Engineer: The target is an outer membrane beta-barrel protein from a Gemmatimonadota bacterium: MRTVLFAALLAATVPTLASAQGGSFETTLGGGVTIPMGNTADLYETGFHGAASIGYRALDSKVAFKLHASLHRLNQDAFTDAHANVFAAFVRADLDVSPMAYVIGGVGIVRNENQAVVSGVRFTNTNSDPAMTAGMGIRFGKNLFAEGRLMYGFGDPKSTLIPITVGLRF

The starting nanobody, numbered sequentially along its chain, is: QVQLVESGGGLVQAGGSLRLSCAASGITYIPPYMAWYRQDPGKQRALVARITVFGIAIYDDSVKGRFTISRDNAKNTVHLQMNSLKPEDTAVYYCNAENRKRKADYWGQGTQVTVSS

Predicted complex (target, then binder):
Amino acid sequence: MRTVLFAALLAATVPTLASAQGGSFETTLGGGVTIPMGNTADLYETGFHGAASIGYRALDSKVAFKLHASLHRLNQDAFTDAHANVFAAFVRADLDVSPMAYVIGGVGIVRNENQAVVSGVRFTNTNSDPAMTAGMGIRFGKNLFAEGRLMYGFGDPKSTLIPITVGLRF
Amino acid sequence: QVQLVESGGGLVQAGGSLRLSCAASGITYIPPYMAWYRQDPGKQRALVARITVFGIAIYDDSVKGRFTISRDNAKNTVHLQMNSLKPEDTAVYYCNAENRKRKADYWGQGTQVTVSS
């Protein structure tokens, strides 16, 4: 039991060794819309994003582990001449629930860069907050995917964003 | 019903301090702007300080370095710490909450601040 558990842990932490054991690496590149929800929708309009990931799946495993990054641009209609850039980085686990469908869970950080004009003066505010993500996606064709996820930031104010991503798997 | 309630006003000697507080109730969102205005007899309300939901604060030049605006987004409260008070700071102070996207602009009833010589 310990030997199998230790080997599984090493495979998760040593990608080259896992490749030699029949595991695979997966890289994705995509983009789409970013939809604010709840109180976040009072501050932002729907924006857009680009995203990329690198991940690993052990042989015959239904789980892929990924490092996922995305960059979002949203307008802030609650303020004069305002917008936000949101960078997010997550450690994700994607679990296959059918041949084409998967569910997403992860934790990470979001870094918000907010620009606004207040009383005729432009300000920039930057903060970084812990975040979580959850969602689902589909794989179709040879190299295509689409996914929707919640991106929840635990800052003040708390944020709720729904990125919808389409893209390519390599 | 949206209601803004100010507190903390009163009479103080020049050089003293007061802390104004305003609680917003009946608002189901976090206001993007909260502010303090003042009104002198026979004049229009004038901005004293404004703060965004992200904590960006702007002050009238006459109060910079003496007044500090702050807010607690979880409670929808805004505060104005007024230090080194001068007789010219005597006015009725009004709390304001604004959301331009919802075209909402709410005001409190005001609190009197009187600074004696």

Analyst: All structures and binding effects here are predicted by computation rather than measured.

Engineer: What happens with Y33M in the binder's CDR1 and A57P in CDR2?

Analyst: Predicted affinity is higher, and this design becomes the reference. Met33 packs against the target's Phe79 as tyrosine did, while Pro57, like alanine, only grazes the target's Phe123. A flexible methionine may fit the ring better, or proline may stiffen CDR2, but the contacts show no clear cause.

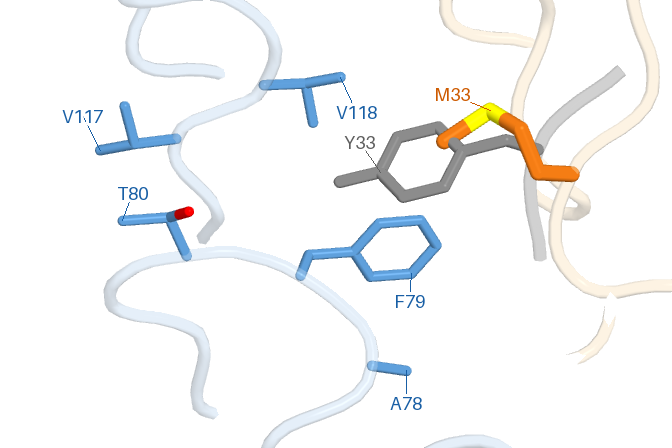
Y33M near target Phe79 and Val118, with the old side chain gray, the new one orange and target residues blue. The close-ups each come from a single predicted structure, whose polar contacts are dashed; some don't hold up in repeat predictions, and the text doesn't count them.

Engineer: How about F54W and I58K in CDR2, with N99D in CDR3?

Analyst: The design is predicted to bind far more weakly, with no reliable pose. In the reference, Phe54 nestles among the target's Leu43, Phe79, Asn114 and Pro157, Ile58 lies against its Val118 and Phe123, and Asn99 hydrogen-bonds to its Asp42. Extra bulk, a charge on a hydrophobic patch or repulsion between aspartates could each be responsible.

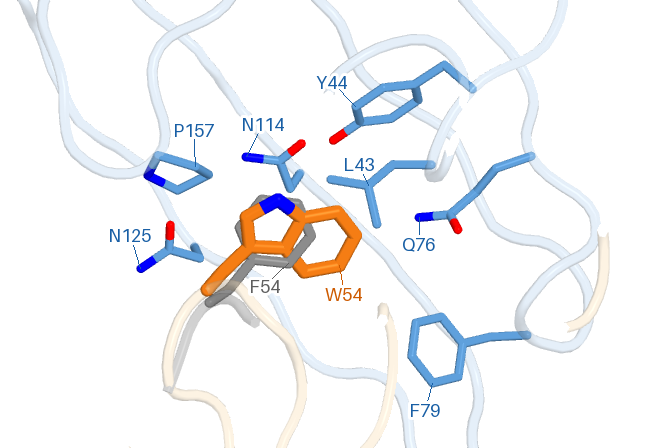
F54W among target Leu43, Phe79, Asn114 and Pro157.

Engineer: What do R50P and V53L, both in CDR2, do?

Analyst: They lower predicted affinity. Arg50 only brushed the target's Ser119, whereas Pro50 packs against its Phe79. Leu53 keeps valine's contact with target Pro157 but loses Leu43, and the binder's Thr52, Phe54 and Ile56 each lose a partner. Despite gains elsewhere, CDR2 seems to sit less well.

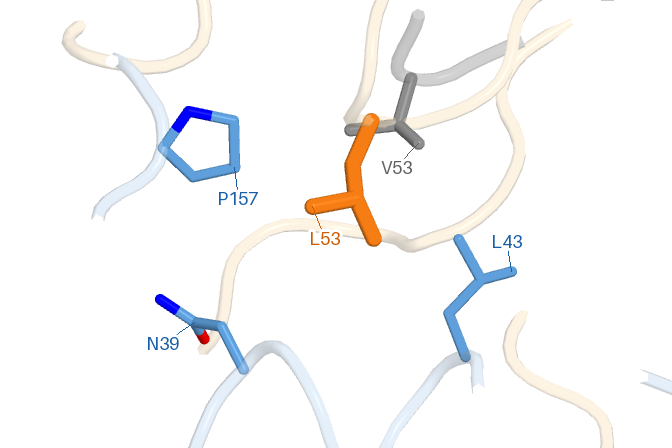
V53L near target Leu43 and Pro157.

Engineer: And phenylalanines in CDR1 and CDR2, M33F and I56F?

Analyst: Predicted affinity is about the same, so the reference stays. Phe33 still meets the target's Phe79. Ile56 packed only on target Phe123, while Phe56 spreads across Asn114 to Ala116 and Phe123 to Asn125. However, the binder's Phe54 loses Pro157, Ile58 loses Phe123 and framework Asn73 loses its hydrogen bond to Asp156, which may cancel the gain.

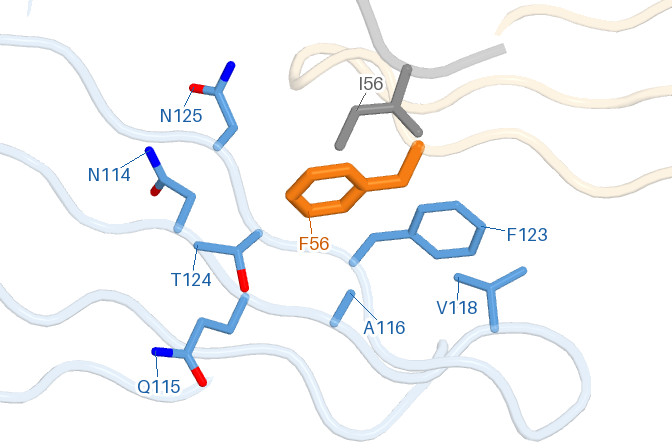
I56F beside target Asn114, Ala116, Phe123 and Asn125.

Engineer: Suppose I56F comes with K101S in CDR3.

Analyst: That pair is predicted to bind more weakly. Phe56 makes the same broad contact, but the pose shifts. Lys101 hydrogen-bonded to the backbone of the target's Ala41 and Tyr44 and packed against Asp42 and Asp77, whereas serine hardly reaches Ala41 and Asp42. Losing a long, positive side chain on this acidic surface is the likelier cause.

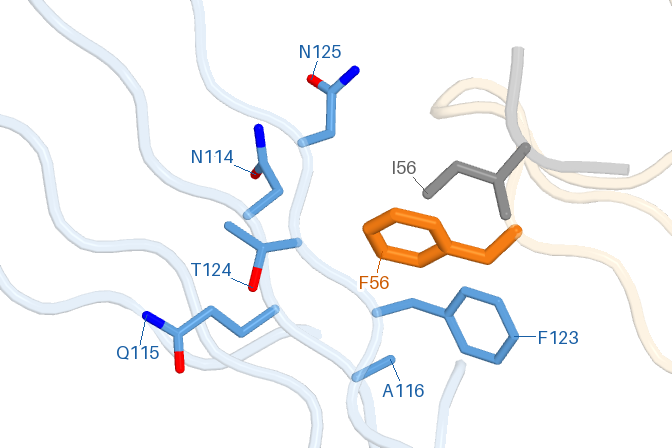
I56F with target Gln115, Phe123, Thr124 and Asn125.

Engineer: What about R50Y and I58T in CDR2, plus R100D in CDR3?

Analyst: Predicted affinity is lower, and the pose is uncertain. Arg50 and Arg100 made only glancing contacts, the latter with the target's Asp77, Ala78 and Phe79. Asp100 might be repelled by Asp77, and threonine offers less hydrophobic surface to target Val118 and Phe123, but the effects cannot be separated.

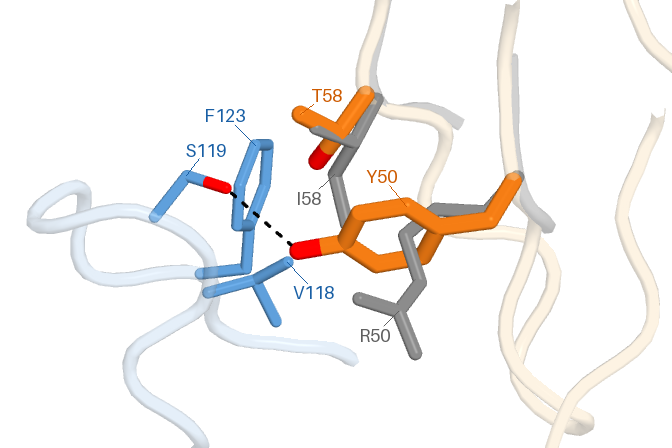
I58T and R50Y near target Val118, Ser119 and Phe123.

Engineer: How does Y29W in CDR1 fare?

Analyst: It is predicted to bind more tightly, and Trp29 joins the reference. Either ring merely skims Asn39 and Asp42 in the target's helix. The binder's Ile56 regains contact with target Asn125, but that is elsewhere in the interface and does not really explain the improvement.

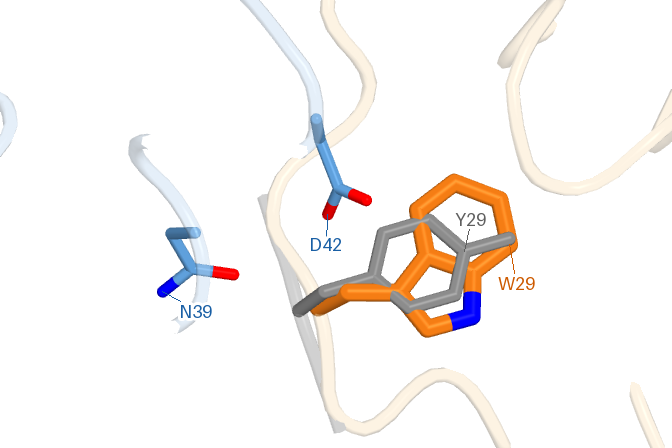
Y29W beside target Asn39 and Asp42.

Engineer: Next, I30Y and P32Y in CDR1, with N99L in CDR3?

Analyst: Predicted affinity is much lower, and no dependable pose emerges. Ile30, Pro32 and Asn99 all met the target's helix, at Asn39, Leu43 and Asp42 respectively. The tyrosines may crowd it, and leucine cannot replace asparagine's hydrogen bond.

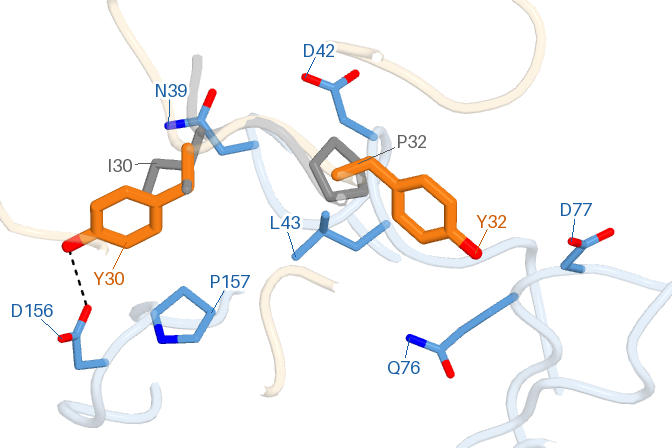
P32Y and I30Y near target Asn39, Asp42 and Leu43.

Engineer: What comes of W29D in CDR1, with F54Y and P57V in CDR2?

Analyst: This design is predicted to bind much more weakly, again without a trustworthy pose. Asp29 would bring negative charge near the target's Asp42, and Tyr54 would add a hydroxyl where phenylalanine packs against its Leu43, Asn114 and Pro157. Val57 replaces a proline with little contact. Any of them could contribute.

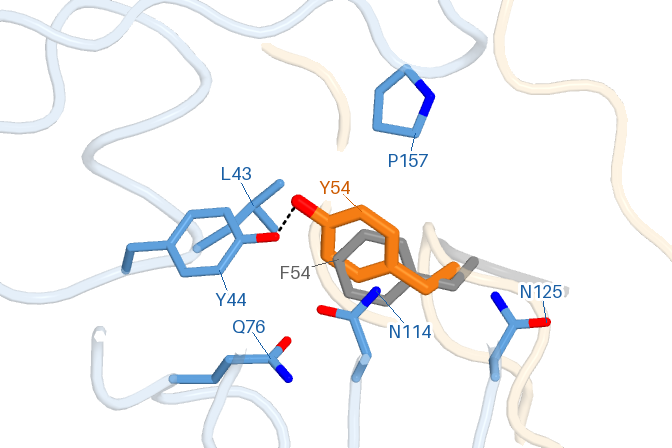
F54Y among target Leu43, Asn114 and Pro157.

Engineer: What does I56F do by itself?

Analyst: It leaves predicted affinity essentially unchanged and is not kept. This time the ring lies against the target's Val121 and Phe123, instead of isoleucine's Phe123 and Asn125, and the binder's Ile58 loses Phe123. The substitution appears simply to trade contacts.

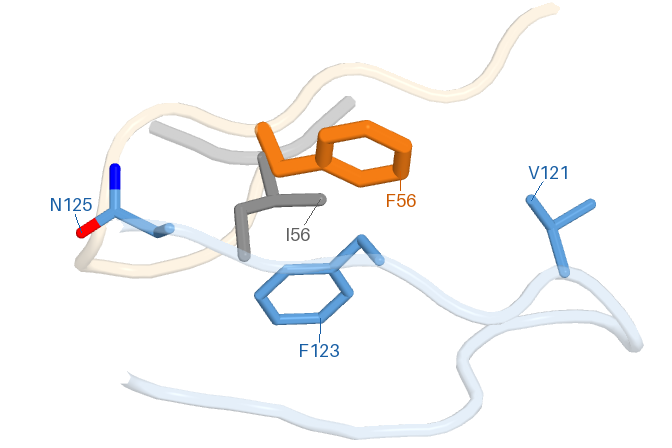
I56F near target Val121, Phe123 and Asn125.

Engineer: And N99L by itself?

Analyst: Predicted affinity is far lower, with no credible pose. Asn99 both packs against the target's Asp42 and hydrogen-bonds to it. Leucine is similar in size but has no side-chain donor, so that bond probably matters greatly. This substitution could suffice to explain the earlier drop alongside I30Y and P32Y.

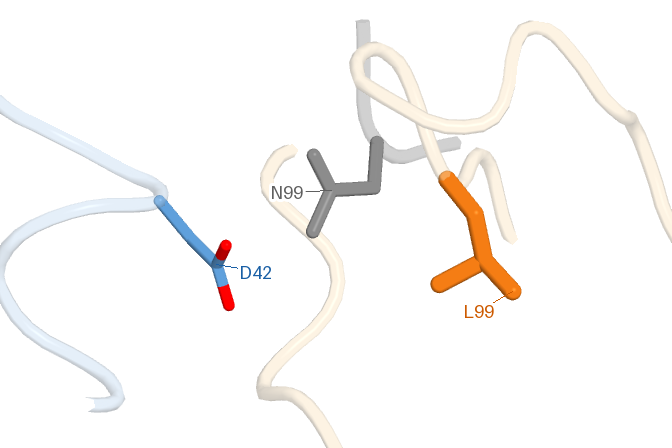
N99L beside target Asp42.

Engineer: How about I30S in CDR1 with K101V in CDR3?

Analyst: They are predicted to bind far more weakly, and the binder cannot be placed with confidence. Ile30 rested on the target's Asn39. Lys101 bonded to the backbone of target Ala41 and Tyr44, packed against Asp42 and formed a salt bridge with Glu45. Valine lacks the reach and charge, as serine did there, though Ser30 may share the blame.

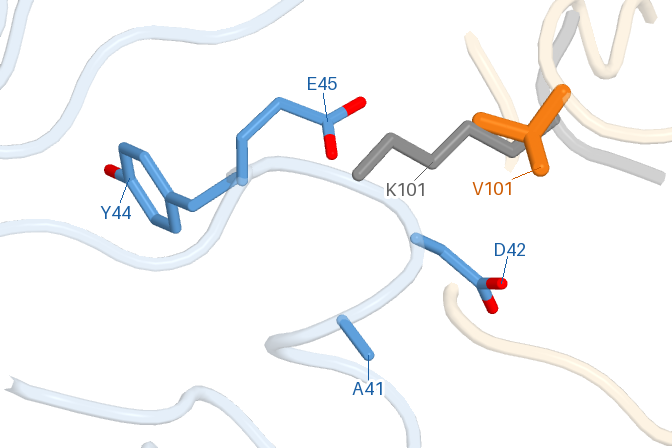
K101V, laid onto the reference pose, near target Ala41, Asp42, Tyr44 and Glu45.

Engineer: What if I56F is paired with I58D, also in CDR2?

Analyst: Predicted affinity is higher, and both substitutions enter the reference. Phe56 again spreads across the target's Asn114 to Ala116 and Phe123 to Asn125. Asp58 gives up isoleucine's contact with target Phe123, keeps Val118 and adds a hydrogen bond to Ser119. Since I56F alone made no difference to the same reference, Asp58 appears to supply the gain in this pairing, perhaps by bonding while leaving the ring room.

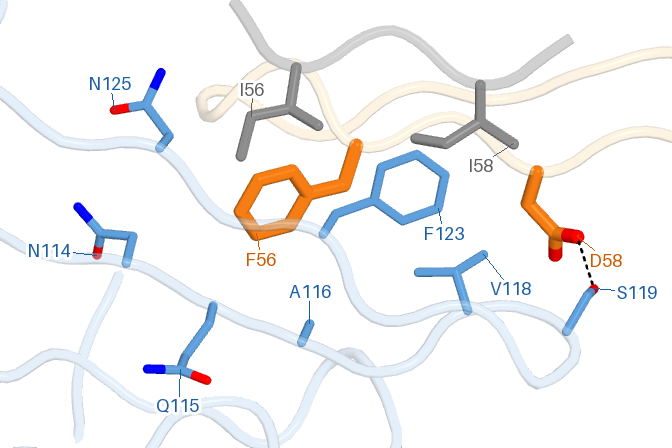
I56F and I58D with target Asn114, Val118, Ser119, Phe123 and Asn125.

Engineer: What follows from I30L in CDR1, with F56E and D58V in CDR2?

Analyst: The design is predicted to bind more tightly and becomes the reference. Where Ile30 touched the target's Pro157, Leu30 packs against its Asn39 and adds a backbone hydrogen bond there. Glu56 covers less than phenylalanine, but keeps target Phe123 and hydrogen-bonds to Asn125. Val58 packs against Val118 and Phe123, while the binder's Arg50 takes over the bond to Ser119. Well-matched partners may count for more than coverage, though no single substitution can be credited.

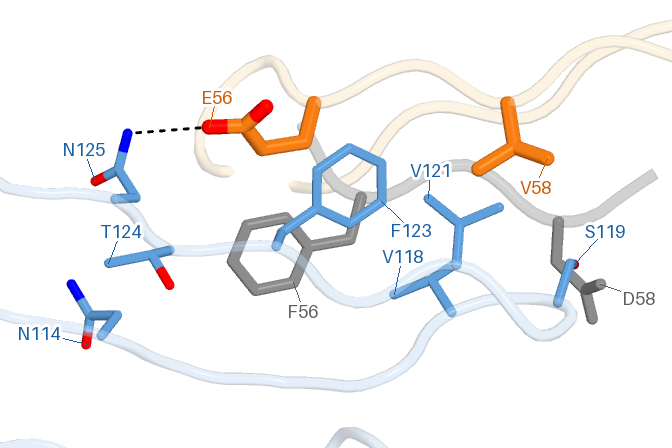
F56E and D58V with target Val118, Ser119, Phe123 and Asn125.

Engineer: And going back to aspartate with V58D?

Analyst: Predicted affinity is lower, so Val58 stays. Valine's packing on the target's Val118 and Phe123 gives way to faint contact with Val118 and Ser119, and the binder's Glu56 loses its hydrogen bond to Asn125. Aspartate helped beside Phe56, but beside Glu56 the like charges may repel.

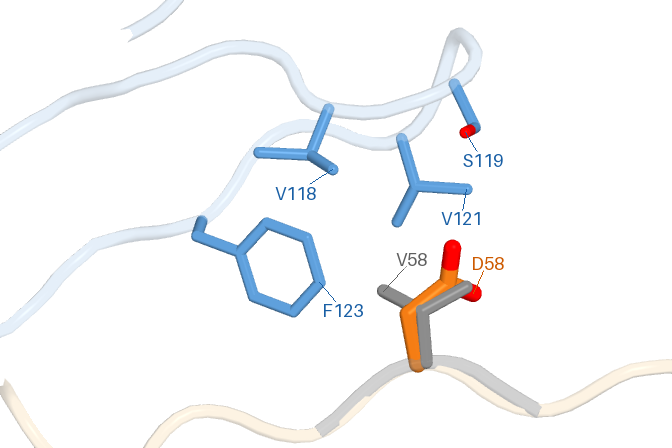
V58D near target Val118, Ser119 and Phe123.

Engineer: Which design is best overall?

Analyst: The one carrying Y29W, I30L, Y33M, I56E, A57P and I58V relative to the start. Its predicted affinity is far higher, though the modelled interface is only moderately certain. Its sequence is: QVQLVESGGGLVQAGGSLRLSCAASGITWLPPMMAWYRQDPGKQRALVARITVFGEPVYDDSVKGRFTISRDNAKNTVHLQMNSLKPEDTAVYYCNAENRKRKADYWGQGTQVTVSS

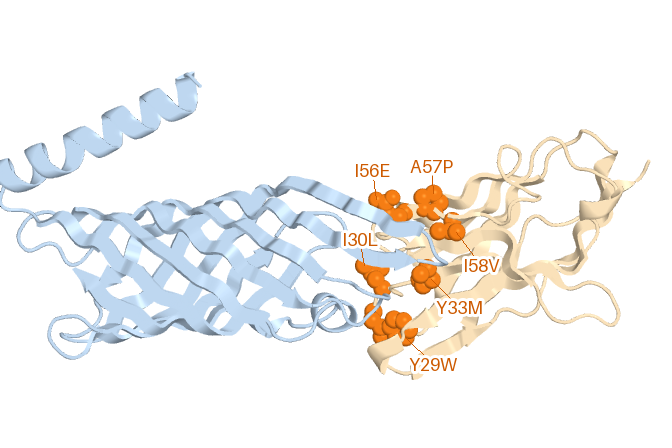
The final complex, with the target pale blue, the binder pale orange and side chains that differ from the start as orange spheres.

Engineer: So what does this target want from a binder?

Analyst: The predictions favor polar partners from CDR3 for the target's acidic surface around Asp42: a hydrogen-bond donor at Asn99, a long positive side chain at Lys101 and a salt bridge from Arg102. The target's Leu43, Phe79 and Pro157 take hydrophobic packing from the binder's Pro32, Met33, Val53 and Phe54. Leu30 meets target Asn39, and Trp29 is favored for unclear reasons.

At the target's Val118, Phe123 and Asn125, binder positions 56 and 58 are best chosen together. Glutamate with valine is in the best design, and phenylalanine with aspartate also helps.

The clearest things to avoid are leucine at 99 and acids at both 56 and 58. Short, uncharged residues at 101 and larger rings at 54 also look unfavorable, although they appear only alongside other substitutions.